The target was a DNA primase from Muribaculaceae, possibly a single domain of it, and the binder was a nanobody. The site centered on a strand surface carrying the target's W31, H45, V52 and F54, with F56 and K28 in adjoining loops and a further patch toward the C-terminus.

Target sequence: MNIDEIRKVSLVEFLNQLGYQPTGRDSKGLWFYAPYRSERKPSFHVNPRKGVWFDFGSGAGGDIFTLAENCVTPPTSSDRRSSSPKK

Starting nanobody: QVQLQESGGGLEQPGGSLRLSCATSGVTGDIYGMGWYRQAPGKQRELVATFAPGLKKLYADFVEGRFTISRDNAKNTVYLQMNGLRPEDTAVYYCHALILSESRGDPDHYWGQGTQVTVSS

The predicted pose of the binder on its target:
């Protein structure tokens, strides 16, 4: 899926097209297993209304574009967007 | 402005206990997540425990029931009760808040300064 195609789909549609289905639901969004790493418990949350996701297991988060980047180049702690300790 | 103030770290013996506290102030948006991560030298930062959407509490597998996250909404404080401490729990523990603004876009991440927990053999 290229950038132009990514611009046309929601976070949930993007995950579904990659073969990932929600594992749970709450009032703010949907839970998934993170699509770019292995984990025992689902810790990846999507808020469809805000268009954002957060991977509580790694501390990474972002929008559909950063998710697409992570699926190509999976993050580490040092590579997470907005997740480094800040003053 | 959002501030996170951590306390409660220190030196402990294996099997001992510590209680970490994180006081928050200045929050003007929805708290999406609030909890604790840790980082040992030469290792990546990892989840310890956090409150998450849907009234969830998430714990890392290595916690194995030894740590408990709790909060006092009246004091805007989140706690991590750490029991059965092991030398491998030695790390800097960071308080983390994830706050959604009213605007669309990436959530705002806030980190405390970190508090050292050392468990000596």
């Amino acid at each position: 899926m290229n950038i132009d195609e990514i611009r046309k789909v929601s976070l949930v549609e993007f995950l579904n097209q990659l073969g990932y289905q929600p594992t749970g639901r709450d009032s703010k969004g949907l839970w998934f297993y993170a699509p770019y790493r292995s984990e025992r418990k689902p810790s990846f949350h999507v808020n469809p209304r805000k268009g954002v996701w957060f991977d509580f297991g790694s501390g990474a988060g972002g929008d559909i574009f950063t998710l697409a980047e992570n699926c190509v180049t999976p993050p580490t702690s040092s590579d997470r967007r907005s997740s480094s300790p800040k003053k | 402005q959002v501030q996170l103030q951590e306390s409660g770290g220190g030196l402990e013996q294996p099997g001992g206990s510590l209680r970490l506290s994180c006081a928050t102030s200045g929050v003007t948006g929805d708290i999406y997540g609030m909890g604790w991560y840790r980082q040992a030298p030469g290792k990546q930062r990892e989840l310890v425990a956090t409150f998450a959407p849907g009234l969830k509490k998430l714990y890392a597998d290595f916690v194995e029931g030894r740590f408990t996250i709790s909060r006092d909404n009246a004091k805007n404080t989140v706690y991590l009760q750490m029991n059965g401490l092991r030398p491998e729990d030695t790390a800097v523990y960071y308080c983390h808040a994830l706050i959604l603004s009213e605007s669309r876009g990436d959530p705002d991440h806030y980190w405390g300064q970190g508090t050292q927990v050392t468990v000596s053999s």

Numbering is sequential along each chain, with no antibody scheme. Every structure and effect here was computed, and none was measured.

In the starting model, the nanobody's CDR2 lay against the target's W31 and F56, its CDR1 reached K28, H45 and N47, and its CDR3 covered K50, V52 and F54. Each mutant was built on, and compared with, the best design so far, called the incumbent.

## Mutant 1: G54D

The G54D variant was predicted to bind more strongly. The glycine in CDR2 had only grazed the target's D26. Aspartate packed against D26 and S27 and hydrogen-bonded to both the side chain and backbone of S27. Those bonds apparently outweighed having two negative charges close together, although contacts elsewhere changed too. This became the incumbent.

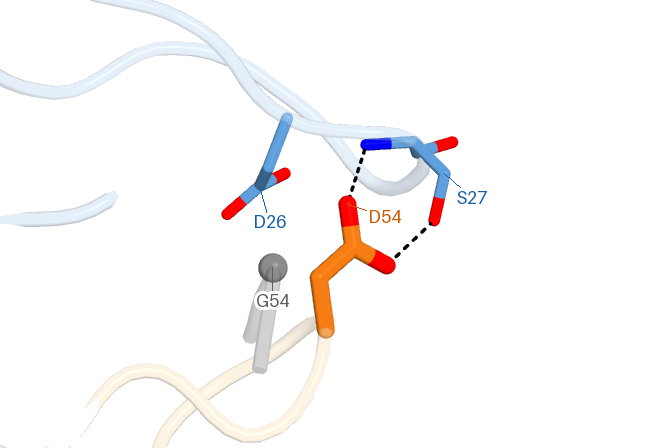
G54D beside the target's D26 and S27, with the old residue in gray, the new one in orange and target residues in blue. Only one of the repeated predictions is pictured each time, with dashes for its possible hydrogen bonds; some don't hold up in repeat predictions, and the text doesn't count them.

## Mutant 2: Y32F and D106P

The predicted effect of Y32F and D106P on binding was neutral. In CDR1, phenylalanine gave up the tyrosine's hydrogen bond to the target's N47 and its contact with F54, but stayed against K28 and N47 and added H45. In CDR3, proline removed a negative charge near the target's D63 and rested on G62. Gains and losses may have canceled, and the incumbent stayed.

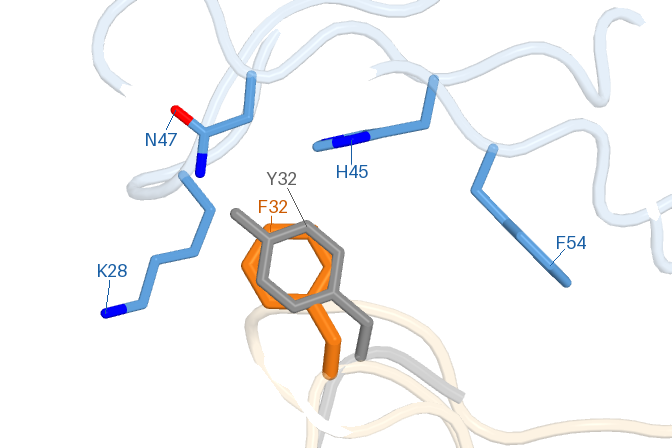
Y32F with the target's K28, H45, N47 and F54.

## Mutant 3: D54Y and H109F

With D54Y and H109F, the binder was expected to bind less tightly. Tyrosine still lay on the target's D26 and S27, but without the hydrogen bonds to S27. In CDR3, phenylalanine touched the target's A60, G61 and S82 but could not make the histidine's bond to the G59 backbone. Both mutations traded hydrogen bonds for nonpolar contact, which may have been a poor exchange here. Neither was kept.

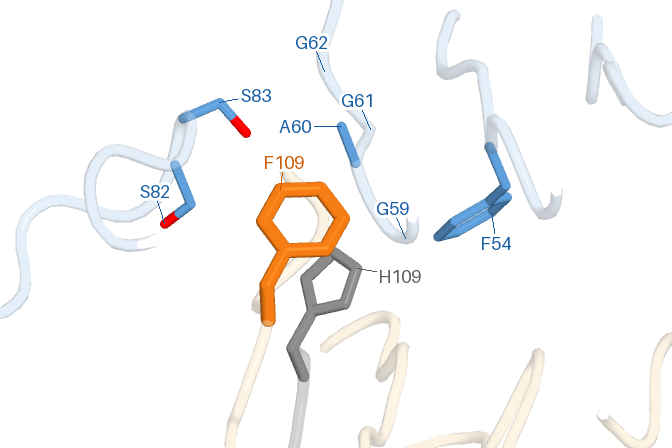
H109F near the target's G59, A60, G61 and S82.

## Mutant 4: D30E and L58Y

The D30E and L58Y variant was predicted to bind less strongly. Glutamate in CDR1 preserved the salt bridge to the target's K28. Tyrosine in CDR2 kept the leucine's contacts with the target's W31 and F56 and extended to K41 and S43. However, the binder's Y32 and Y37 lost their hydrogen bonds to the target's N47 and F56 backbone, respectively. The larger ring may have unsettled the fit, and the pair was dropped.

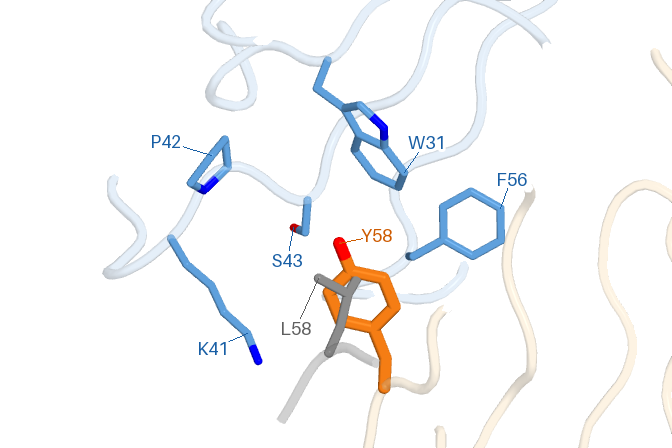
L58Y among the target's W31, K41, S43 and F56.

## Mutant 5: L98I and S101I

The computed effect of L98I and S101I, both in CDR3, was neutral. Isoleucine at 98 sat on the target's F54 and F56 as leucine had, a like-for-like hydrophobic swap. Isoleucine at 101 lost the serine's backbone hydrogen bond to the target's K50, suggesting that bond was dispensable or offset elsewhere. The incumbent was unchanged.

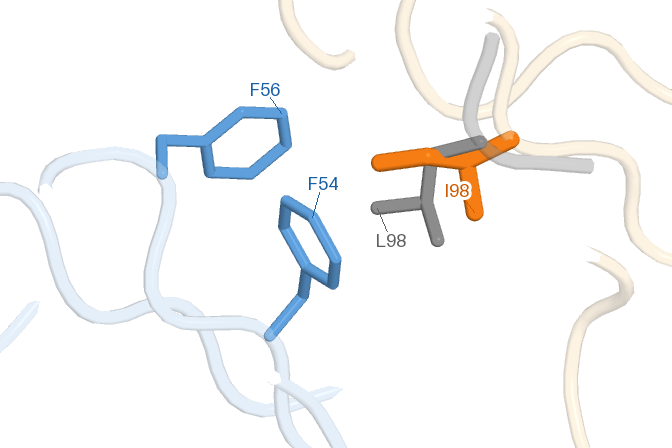
L98I against the target's F54 and F56.

## Mutant 6: K56P and S103G

With K56P and S103G, the binder was expected to bind far less tightly. The lysine in CDR2 had lain on the target's W31, while the serine in CDR3 had made no lasting contact. The mutant could not be placed reliably on the target, so its contacts were unknown. Proline restricts a backbone and glycine loosens it, so either could have disturbed its loop. Both were discarded.

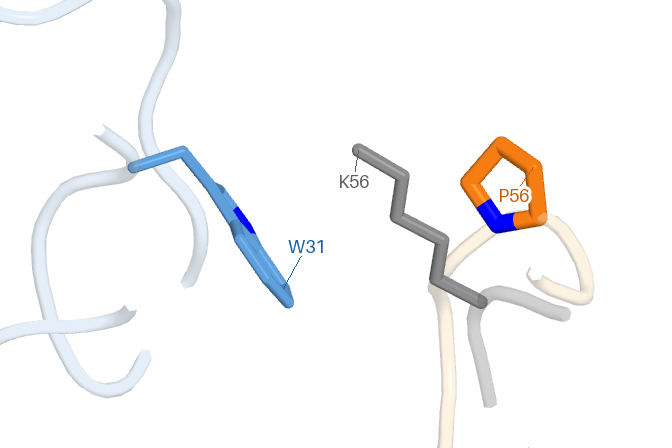
K56P near the target's W31, with the variant superimposed on the earlier design's pose.

## Mutant 7: K56R and P107F

The K56R and P107F variant was predicted to bind more strongly. Arginine kept the contact with the target's W31 and added a hydrogen bond to the P42 backbone. In CDR3, proline had touched only the target's F54, whereas phenylalanine covered V52 as well. Arginine's flat, charged tip suits a tryptophan, and an aromatic ring suits a hydrophobic patch, but the pose also shifted and the credit could not be divided. Both mutations entered the incumbent.

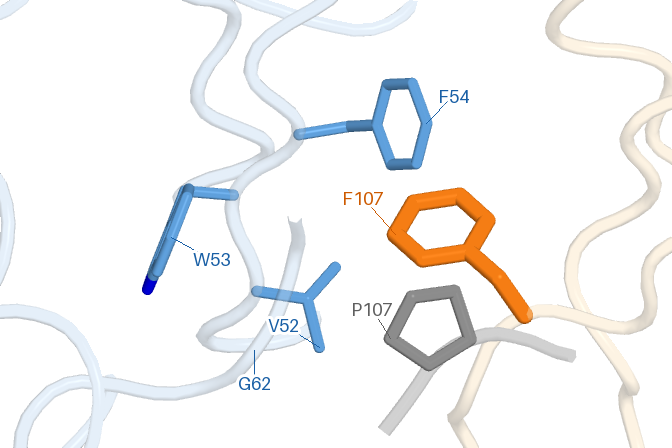
P107F by the target's V52, W53 and F54.

## Mutant 8: I31F and G33M

The predicted effect of I31F and G33M, both in CDR1, was severely detrimental. Isoleucine had brushed the target's K28, and phenylalanine found no stable partner. Methionine reached the target's F54 and F56, where glycine had scarcely met F56. Meanwhile, the binder's L98 came off the target's F56 and its P53 came off W31. The methionine may have crowded an already occupied space. The incumbent stood.

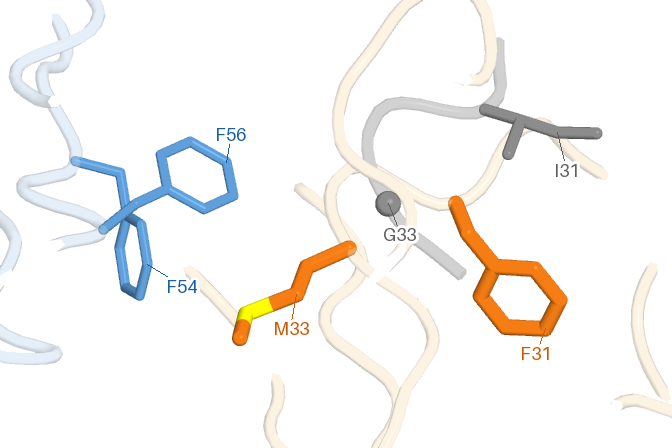
G33M and I31F, shown with the target's F54 and F56.

## Mutant 9: Y32D and L98V

With Y32D and L98V, the binder was expected to bind about as tightly. Aspartate exchanged the tyrosine's packing on the target's K28 and H45, and its bond to N47, for a salt bridge with K28. The shorter valine held the target's F54 but no longer reached F56. Charge pairing plausibly made up for some lost packing. Neither mutation was carried forward.

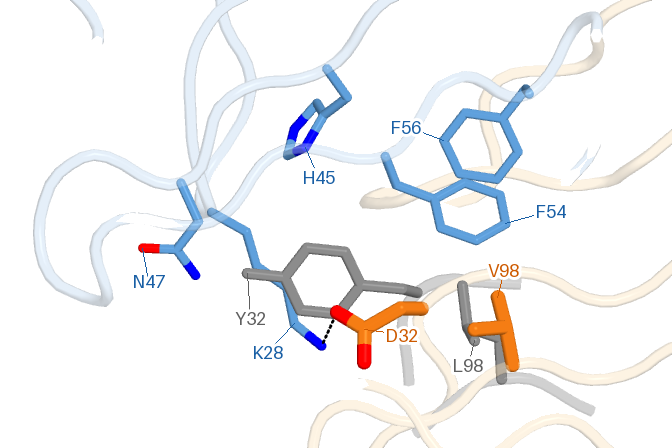
Y32D and L98V with the target's K28, H45, N47, F54 and F56.

## Mutant 10: D54G and L58I

The D54G and L58I variant was predicted to bind more strongly. Restoring glycine gave up the hydrogen bonds to the target's S27 but removed the like charge beside D26. Isoleucine kept the target's W31 and F56 and added S43. Elsewhere, the binder's F107 gained the target's W53, and its Q44 bonded to the S78 backbone.

Aspartate had helped earlier, so either its value changed after the pose shifted or the isoleucine more than covered its removal. This pair could not distinguish the two, and it became the incumbent.

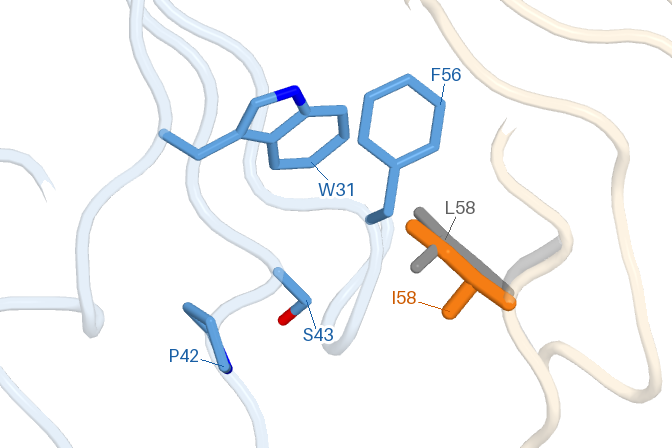
L58I beside the target's W31, S43 and F56.

## Mutant 11: P53K

The computed effect of P53K was strongly detrimental. This CDR2 proline had nestled among the target's K28, W31, H45 and F56. Lysine kept K28 and H45 but lost W31 and F56, and the binder's D30 lost its salt bridge to K28. A compact, rigid ring probably suited this spot better than a flexible chain bringing positive charge near the target's own lysine. Proline was retained.

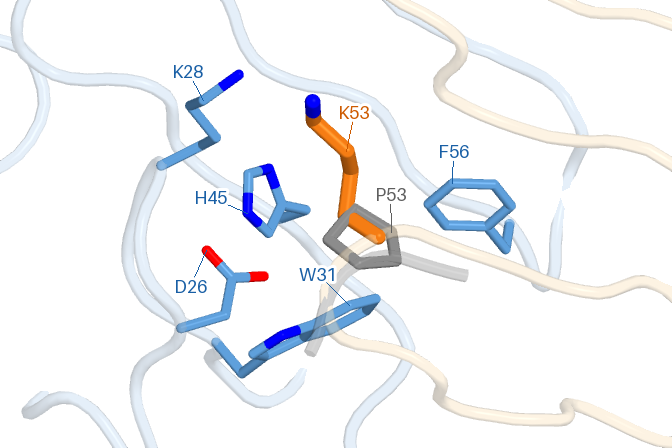
P53K among the target's D26, K28, W31, H45 and F56.

## Mutant 12: A52V and L98I

With A52V and L98I, the binder was expected to bind much less tightly. Valine in CDR2 touched the target's W31 and F56 just as alanine had, but the binder's T50 and new I98 both lost F56. Since L98I had been tolerated in an earlier pairing, suspicion fell on the branched valine being too bulky for a close fit, though it was not tested alone. The incumbent held.

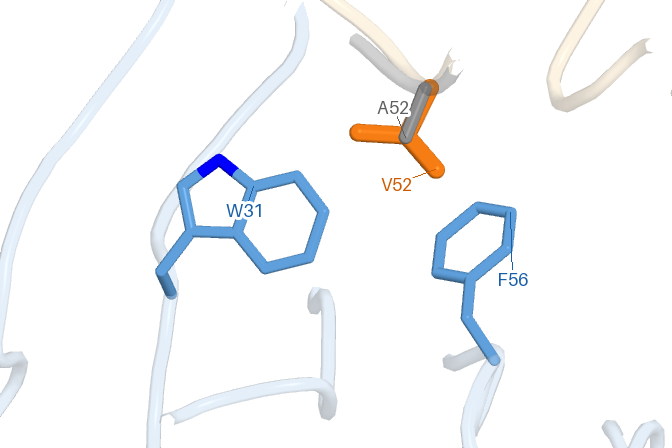
A52V against the target's W31 and F56.

## Mutant 13: A52Y and P53Q

The A52Y and P53Q variant was predicted to bind far less strongly. Tyrosine kept the target's W31 and F56 and added hydrogen bonds to D26 and H45. Glutamine retained only K28 of the proline's partners. The tyrosine seemed to take over the proline's territory, and its new bonds did not rescue the pair, which was set aside.

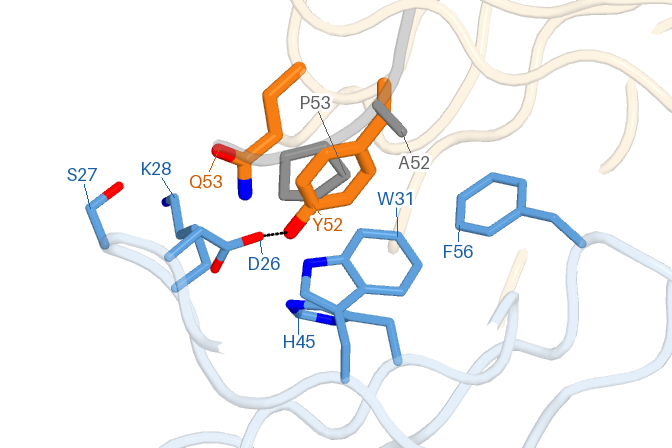
A52Y and P53Q with the target's D26, K28, W31, H45 and F56.

## Mutant 14: P53N and R56Y

The predicted effect of P53N and R56Y was heavily detrimental. Asparagine hydrogen-bonded to the target's D26 and H45 but left W31 and F56. Tyrosine lay on W31 as arginine had, though without the positive charge. Every replacement for the binder's P53 had lost the same aromatic partners, suggesting that polar contacts were no substitute for that packing. Neither mutation was adopted.

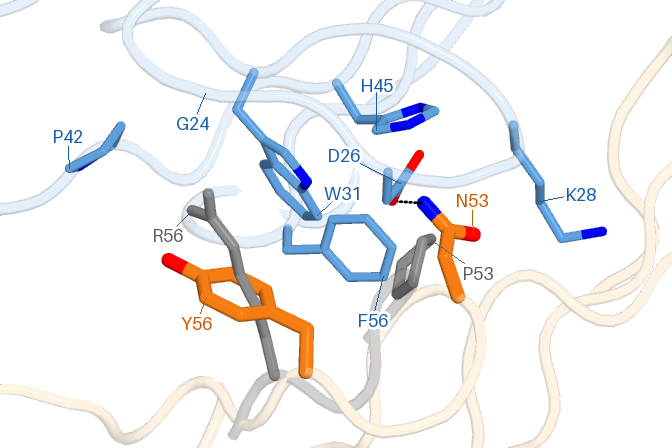
P53N and R56Y near the target's D26, K28, W31, H45 and F56.

## Mutant 15: Y32F and G105Y

With Y32F and G105Y, the binder was expected to bind less tightly. Phenylalanine again lost the bond to the target's N47 while packing on K28, H45 and N47. Tyrosine in CDR3, like the glycine before it, only skimmed the target, and the binder's L100 lost the target's V52. Y32F had been part of a neutral pair, so disruption of CDR3 was a reasonable but unproven explanation. The incumbent remained.

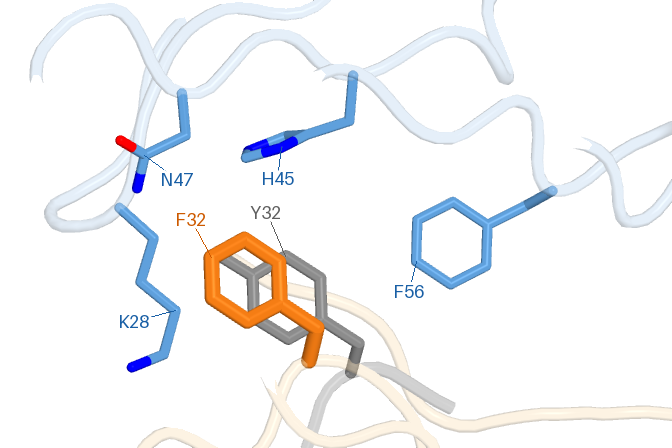
Y32F with the target's K28, H45, N47 and F56.

## Mutant 16: Y32I

The Y32I variant was predicted to bind much less strongly. Isoleucine lost both the packing on the target's K28 and the bond to N47, touching F56 instead. Phenylalanine and aspartate had also lacked that bond but still engaged K28, so leaving K28 was the likelier problem. Tyrosine stayed.

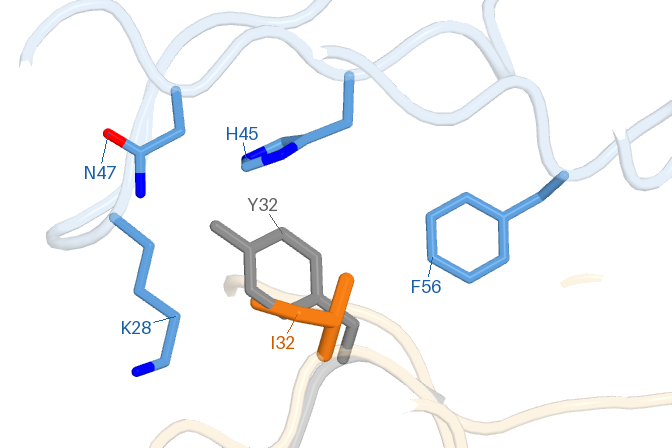
Y32I near the target's K28, H45, N47 and F56.

## Mutant 17: I58Q and L98I

The computed effect of I58Q and L98I was sharply detrimental. Glutamine bonded to the target's P42 backbone but abandoned W31, S43 and F56. Isoleucine at 98 kept the target's F54 and lost F56. Given the earlier tolerance of L98I, putting a polar group in place of hydrophobic packing at 58 was the more probable cause. Both were rejected.

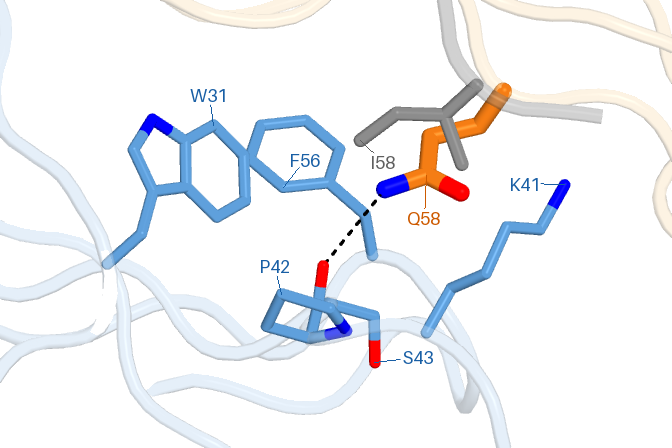
I58Q by the target's W31, P42, S43 and F56.

## What the target wants

The best design was mutant 10, which differed from the start by K56R, L58I and P107F. It had a confidently modeled interface and was predicted to bind far more strongly than the starting nanobody.

Final nanobody: QVQLQESGGGLEQPGGSLRLSCATSGVTGDIYGMGWYRQAPGKQRELVATFAPGLRKIYADFVEGRFTISRDNAKNTVYLQMNGLRPEDTAVYYCHALILSESRGDFDHYWGQGTQVTVSS

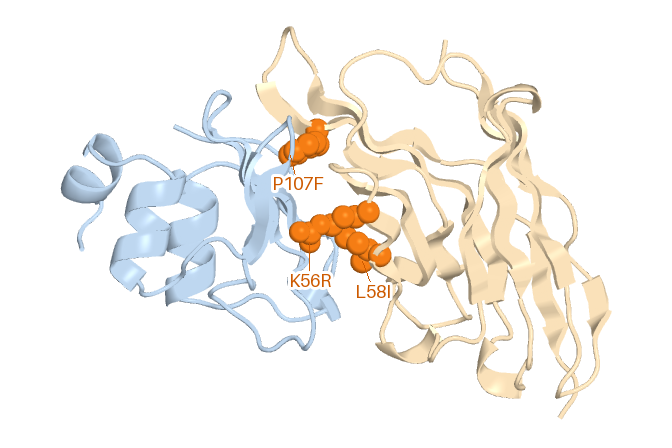
The final complex, with the target in pale blue, the binder in pale orange and side chains that differ from the start as orange spheres.

The predictions favored close, mostly nonpolar coverage of the target's W31, F54 and F56. In the binder's CDR2, that meant a small alanine at 52, proline at 53, arginine at 56 lying on W31, and a medium-sized aliphatic residue at 58, with isoleucine in the best design. In CDR3, they favored an aliphatic residue at 98 and phenylalanine at 107, spanning the target's V52, W53 and F54.

At the rim, the predictions favored engaging the target's K28, through an acid at binder position 30 and tyrosine at 32, where phenylalanine or aspartate could be tolerated. Aspartate at binder position 54 helped in one setting but was dispensable.

The changes to avoid were polar or charged replacements at binder position 53 and isoleucine at 32. On evidence from paired mutations only, so were extra bulk at 33, 52 or 105, proline at 56, and tyrosine or glutamine at 58. New hydrogen bonds did not rescue designs that gave up the central aromatic packing.